Biochemist: The site's lone methionine sits on a strand near the end of our target, a pentapeptide repeat-containing protein from Petrachloros mirabilis. The binder is a nanobody.

Target sequence: MPDASIFPFALPQRQPGPLATSPLQRLRESNQCPGCNLQGANLRDASLTRADLRNADLRNADLRNADLRDANLAGATLTGAQLSGTIMPDGLVHP

Starting nanobody, numbered sequentially along the chain: QVQLVESGGGLVQPGGSLRLSCAASGSISSFSVVGWYRQAPGEQRESVASMIGGDLKFYADSVKGRFTISRDNAKNTVALQMNSLKPEDTAVYYCHAPGRLGGRAVHYWGQGTQVTVSS

Here is the predicted structure of the unmutated complex.
Amino acid sequence: MPDASIFPFALPQRQPGPLATSPLQRLRESNQCPGCNLQGANLRDASLTRADLRNADLRNADLRNADLRDANLAGATLTGAQLSGTIMPDGLVHP
Amino acid sequence: QVQLVESGGGLVQPGGSLRLSCAASGSISSFSVVGWYRQAPGEQRESVASMIGGDLKFYADSVKGRFTISRDNAKNTVALQMNSLKPEDTAVYYCHAPGRLGGRAVHYWGQGTQVTVSS
């Protein structure tokens, strides 16, 4: 079996810093981000039950396999979001 | 506090069309999801089509390409245009929106409108 140990390890991706609360960090900490700019955010597998996301900008966000049961998405924009496997606010799983 | 009222059901031949409408007493734009479910005799209620957030639409695989959901915020209505109807589309169709009341999750349902597709 070829040994891949001679290739560089994958480096960790940059994470939002703790010095300023990003919209994504605020959402993770409080489950509330109304009106937030979450465009392109990585929310794959996120637990967002009952989250307040009213009027949030979720365009092109990765929400695959996220749990949005009972989340408030009133006014949110989701064009281009990836929703495969997401549990939607009504409890349905989207393909 | 919110009432949903469906209309537009009826009897139609296979291949025909019907347009369902759902009128809301509250602001339909304030719901996270608003859409249509159906229930055939002896079956569980199933999702047909929904408007998600302000801009996204979802359809069950069984109706893709035949049904179109649309929303008219000025008239506070959601419509379901049903084309190329088949006998298996026979069901009571319900308008539905999840919501919140006093911090609790609630579900608003209309009383339903019968669609019958029969040759």

What kind of evidence do we have?

Structural biologist: The structures and the direction of each binding change are computed, and no measurement confirms them. Each variant is compared with its parent, the best design up to that point.

Biochemist: What does S to T at position 32, in the nanobody's CDR1, do?

Structural biologist: Predicted binding is far weaker. The serine hydrogen-bonds to the backbone of target A71 and L73 and rests against N72, L73 and P89. With threonine, no reliable binding arrangement emerges. Threonine keeps the hydroxyl but adds a methyl group, so the space may be too tight for a branch.

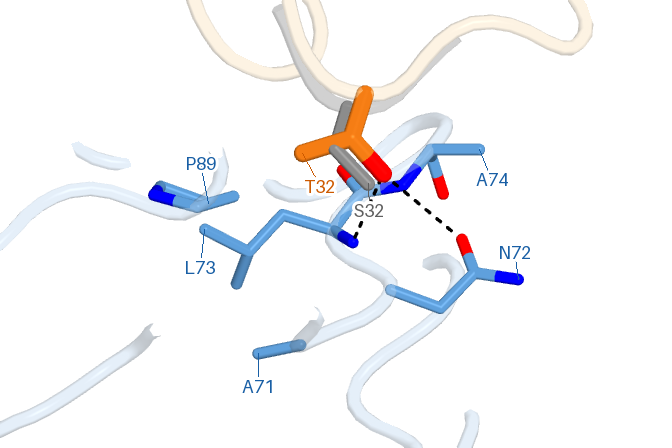
S to T at position 32, with the old side chain gray, the new one orange, and target A71, N72, L73, A74 and P89 blue. Throughout, dashed lines are the polar contacts of just the one model drawn; the discussion ignores those that don't recur across predictions.

Biochemist: And G to N at position 54, in CDR2?

Structural biologist: It ranks higher and becomes the parent. Both residues make a backbone-to-backbone hydrogen bond with target A76, but asparagine also lies against target G75. That added surface plausibly explains the gain, even though binder A105 loses its contact with target D70 in this model.

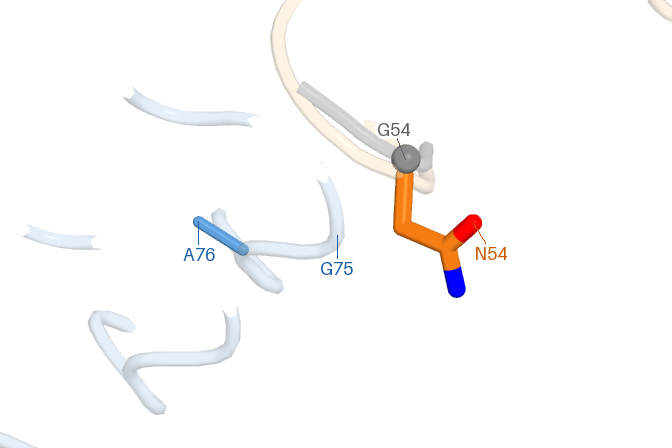
G to N at position 54, beside target G75 and A76.

Biochemist: What about L to R at position 56 together with P to S at position 98?

Structural biologist: Predicted affinity is higher, and both edits carry forward. In CDR2, arginine keeps leucine's contacts with target L78 and L83 and adds hydrogen bonds to the backbone of L78 and A81. Its hydrocarbon stem can cover leucines while its tip reaches carbonyls. In CDR3, the proline lies against target P89 and D90, whereas serine only grazes D90. Binder R100 also gains contact with target N72. The arginine's new bonds are a tempting explanation, but this variant cannot separate the edits.

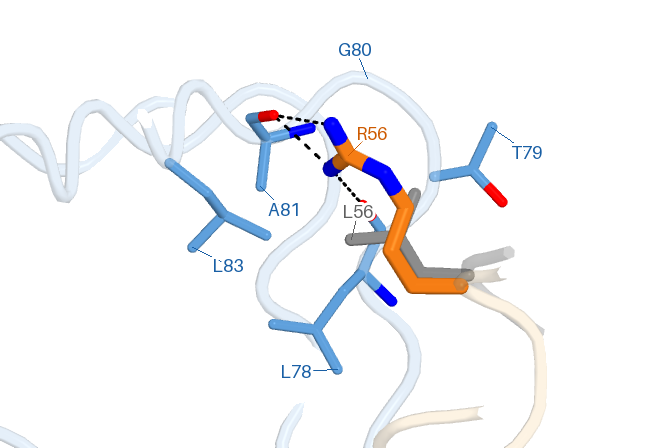
L to R at position 56, with target L78, A81 and L83.

Biochemist: How does S to N at position 32 fare?

Structural biologist: It scores far below the parent. Asparagine keeps the hydrogen bonds to the backbone of target A71 and L73 and adds A74, while its packing shifts from L73 to N72. Elsewhere, binder V33 comes away from target P89, and binder R56 loses its bond to the L78 backbone. I infer that fitting the larger side chain displaces other parts of the interface.

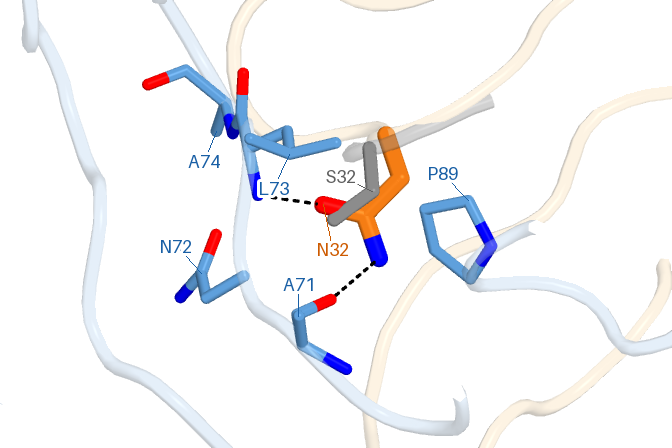
S to N at position 32, among target A71 through A74 and P89.

Biochemist: And I to S at position 52?

Structural biologist: That is expected to be a much weaker binder. This CDR2 isoleucine sits against the methionine you mention, target M88, and the serine variant cannot be placed with confidence. A small polar side chain probably leaves that hydrophobic surface poorly covered.

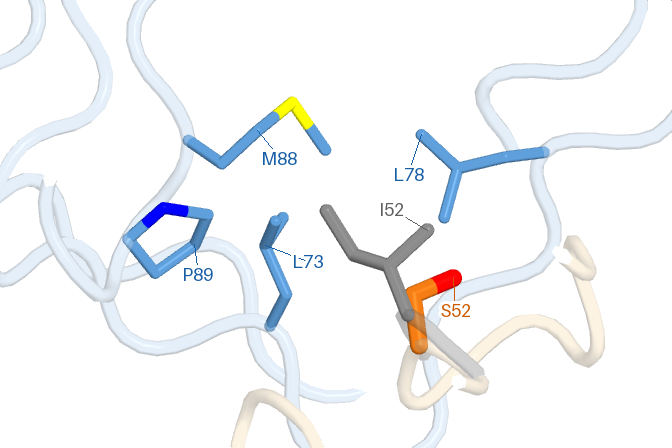
I to S at position 52, overlaid on the parent's pose, with target L73, L78, M88 and P89.

Biochemist: What happens with N to K at position 54?

Structural biologist: Predicted affinity is far lower. In the parent's model, asparagine touches target G75, hydrogen-bonds to its backbone and pairs main chain to main chain with A76. Lysine yields no dependable complex. Since glycine and asparagine both allow that pairing, a long, charged side chain may be hard to accommodate so near the target's backbone.

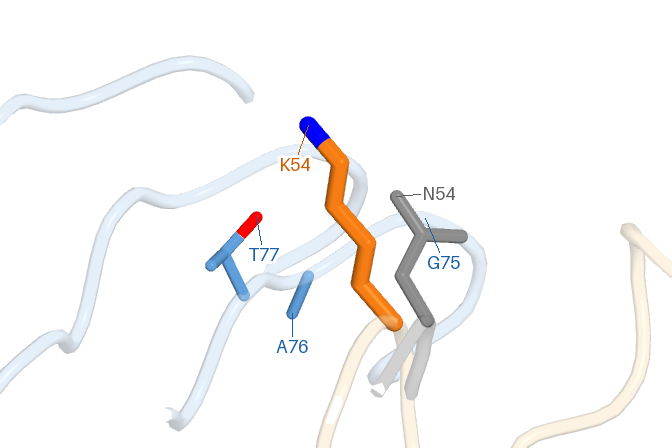
N to K at position 54, overlaid on the parent's pose, with target G75, A76 and T77.

Biochemist: Suppose we combine N to G at position 54 with R to A at position 56.

Structural biologist: The variant ranks lower. Glycine keeps the pairing with target A76 but gives up G75. Alanine still touches target L78, but loses L83 and arginine's hydrogen bonds to the backbone. A bond gained between binder framework Y37 and target D90 does not make up the difference. The earlier comparison of glycine with asparagine suggests that position 54 bears some of the cost, while the share from 56 is unresolved.

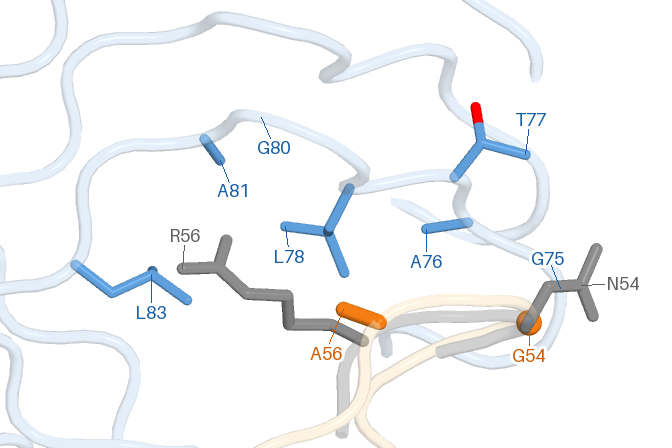
R to A at position 56 and N to G at position 54, with target G75, A76, L78, A81 and L83.

Biochemist: What about S to R at position 29 with S to T at position 32?

Structural biologist: Predicted binding is weaker. In CDR1, S29 only skims target A74 and G75, and arginine finds no lasting partner. T32 keeps the contacts with target L73 and P89 but loses the hydrogen bond to the A71 backbone. The drop is smaller than with threonine alone, but the parent differs too, so we cannot credit R29 with a rescue.

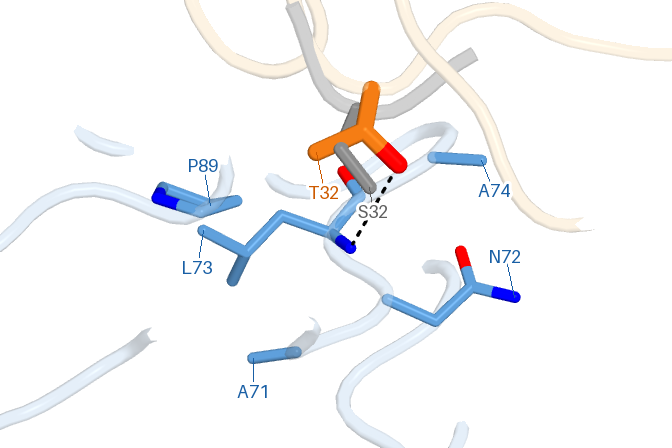
S to T at position 32, with target A71, L73 and P89 among the residues drawn.

Biochemist: And S to Q at position 32 with D to T at position 55?

Structural biologist: It ranks far lower, with no trustworthy placement on the target. In the parent, S32 bonds to the target backbone at A71 and L73. D55, in CDR2, leans on target T77 and hydrogen-bonds to the backbone of L78 and T79 and to the T79 side chain. Glutamine may be too long, and threonine may be a poor substitute for a carboxylate that can accept bonds from neighboring donors. Either edit could be responsible.

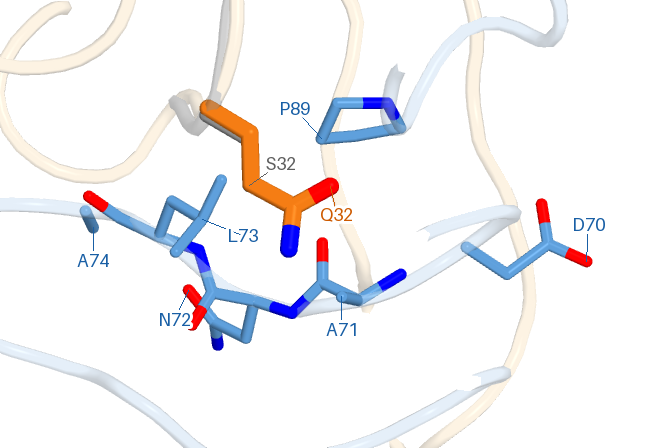
S to Q at position 32, overlaid on the parent's pose, with target D70 through A74 and P89.

Biochemist: What does F to L at position 31 do?

Structural biologist: It scores below the parent. Both side chains, in CDR1, make only glancing contact with target A74, so the contacts do not explain the loss.

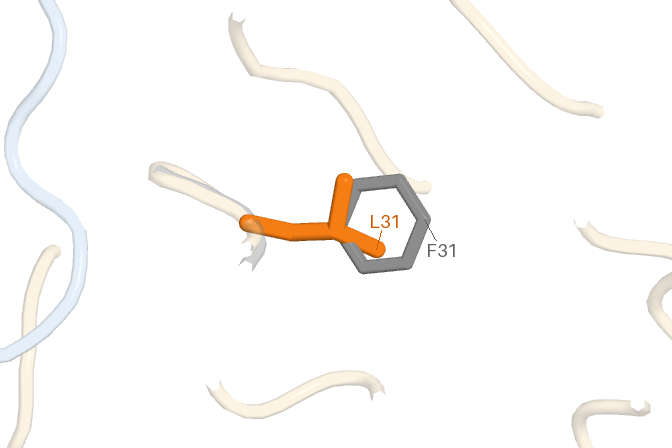
F to L at position 31, with no target residue near enough to draw.

Biochemist: And S to D at position 32?

Structural biologist: Predicted binding is much weaker. Serine's fit against target A71, L73 and P89 gives way to an uncertain arrangement. Aspartate is larger and, when charged, cannot donate a hydrogen bond as a hydroxyl does, so it probably sits badly near backbone carbonyls.

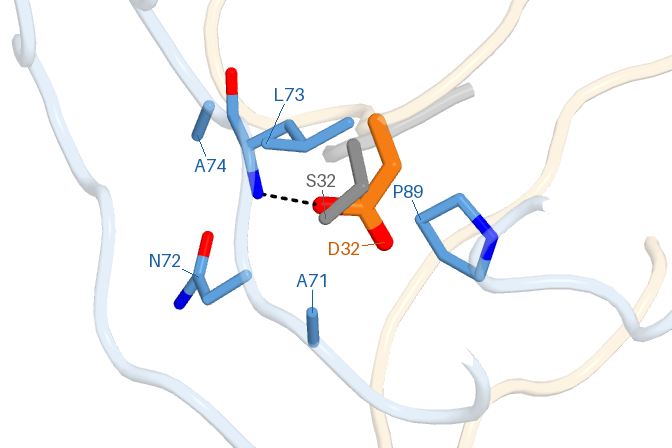
S to D at position 32, beside target A71 through A74 and P89.

Biochemist: How about A to Y at position 105, in CDR3?

Structural biologist: This is expected to be a stronger binder, and it becomes the parent. In the preceding design's model, alanine reaches only target D70, while tyrosine spans D70, P89 and D90. Aromatic rings sit well against proline, and the broader coverage likely accounts for the gain.

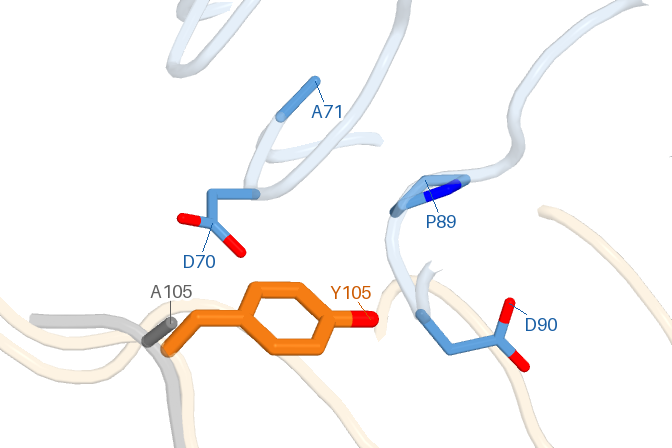
A to Y at position 105, with target D70, A71, P89 and D90.

Biochemist: And L to R at position 101?

Structural biologist: Predicted affinity is about the same, so the parent keeps its leucine. Neither side chain at this CDR3 position engages the target consistently, which fits the indifference to such different chemistry.

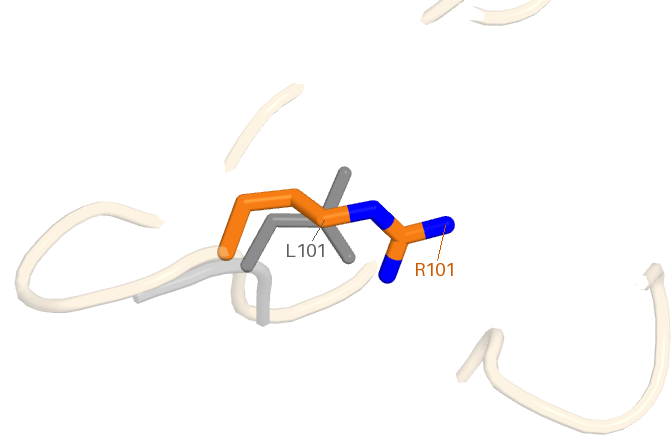
L to R at position 101, with no target residue close enough to show.

Biochemist: What about G to P at position 53 with D to Y at position 55?

Structural biologist: The pair scores far below the parent. Binder G53 lightly brushes target L73, A76 and L78, and D55 holds its hydrogen bonds to target L78 and T79, but the variant has no convincing bound structure. Proline could distort CDR2, and tyrosine replaces a compact carboxylate with a bulky ring. Their effects cannot be told apart here.

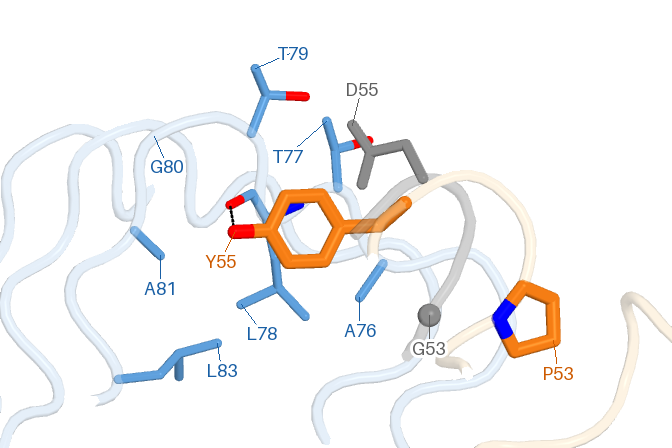
D to Y at position 55 and G to P at position 53, with target A76 through A81 and L83.

Biochemist: How does F to I at position 31 compare?

Structural biologist: It ranks lower. Isoleucine, like phenylalanine, scarcely reaches target A74, and binder N54 even gains a bond to the target G75 backbone, so the contacts again give no explanation. With leucine also losing, the aromatic ring may help shape CDR1 itself.

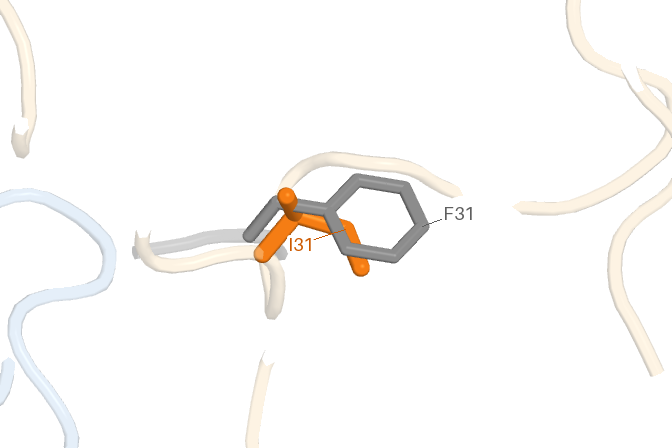
F to I at position 31, with no target residue within drawing range.

Biochemist: And Y to R at position 105?

Structural biologist: Predicted affinity is lower. Arginine still touches target D70 and D90, forms a salt bridge with D70 and hydrogen-bonds to the backbone of P89 and D90. Binder S50 and N54 also gain bonds to target H94 and the G75 backbone, respectively. However, the ring's packing against P89 is gone, binder S32 loses P89 too, and binder I52 leaves target M88. That nonpolar fit appears to be worth more than the added polar bonds.

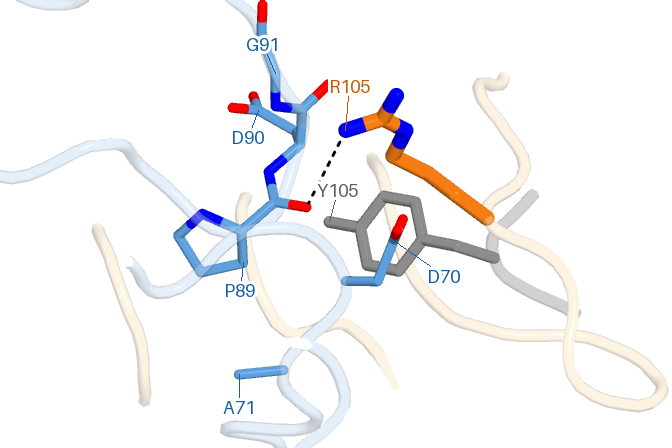
Y to R at position 105, with target D70, A71, P89, D90 and G91.

Biochemist: Which design is best overall?

Structural biologist: The one carrying G to N at position 54, L to R at position 56, P to S at position 98 and A to Y at position 105. It ranks far above the start, and its interface is predicted with confidence.

Its sequence: QVQLVESGGGLVQPGGSLRLSCAASGSISSFSVVGWYRQAPGEQRESVASMIGNDRKFYADSVKGRFTISRDNAKNTVALQMNSLKPEDTAVYYCHASGRLGGRYVHYWGQGTQVTVSS

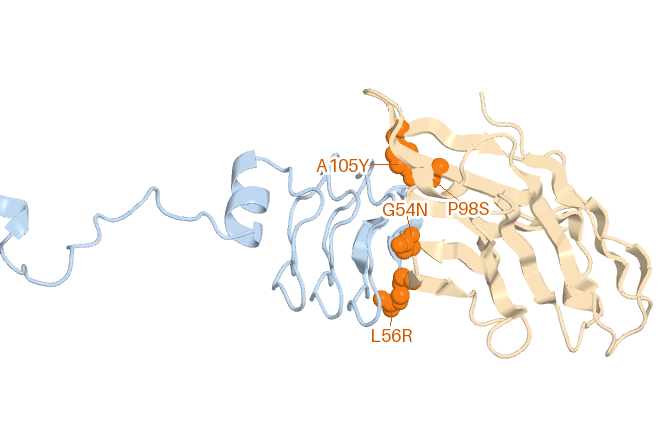
The whole final complex, with the target pale blue, the binder pale orange and the side chains that differ from the start as orange spheres.

Biochemist: So what does this target want from a binder?

Structural biologist: The predictions favor hydrogen bonds to its exposed loop backbone, combined with close packing around target M88 and P89. At binder position 32 they favor a small hydroxyl, with serine outranking threonine, asparagine and aspartate. In CDR2 they favor hydrophobic I52 against target M88 and a compact amide at 54 beside target G75 and A76. The best design also has a carboxylate at 55 for target L78 and T79, and a long hydrogen-bond donor at 56 lying across L78 and L83 to reach A81, though neither position is edited alone. In CDR3, an aromatic ring at 105 is favored over target D70, P89 and D90. Binder V33, F58, R100 and H107 add contacts whose importance is untested.

The predictions argue against enlarging position 32, putting serine at 52 or lysine at 54, and swapping F31 for an aliphatic side chain, despite its slight contact. They also discourage gaining hydrogen bonds or a salt bridge at the expense of the packing on target M88 and P89.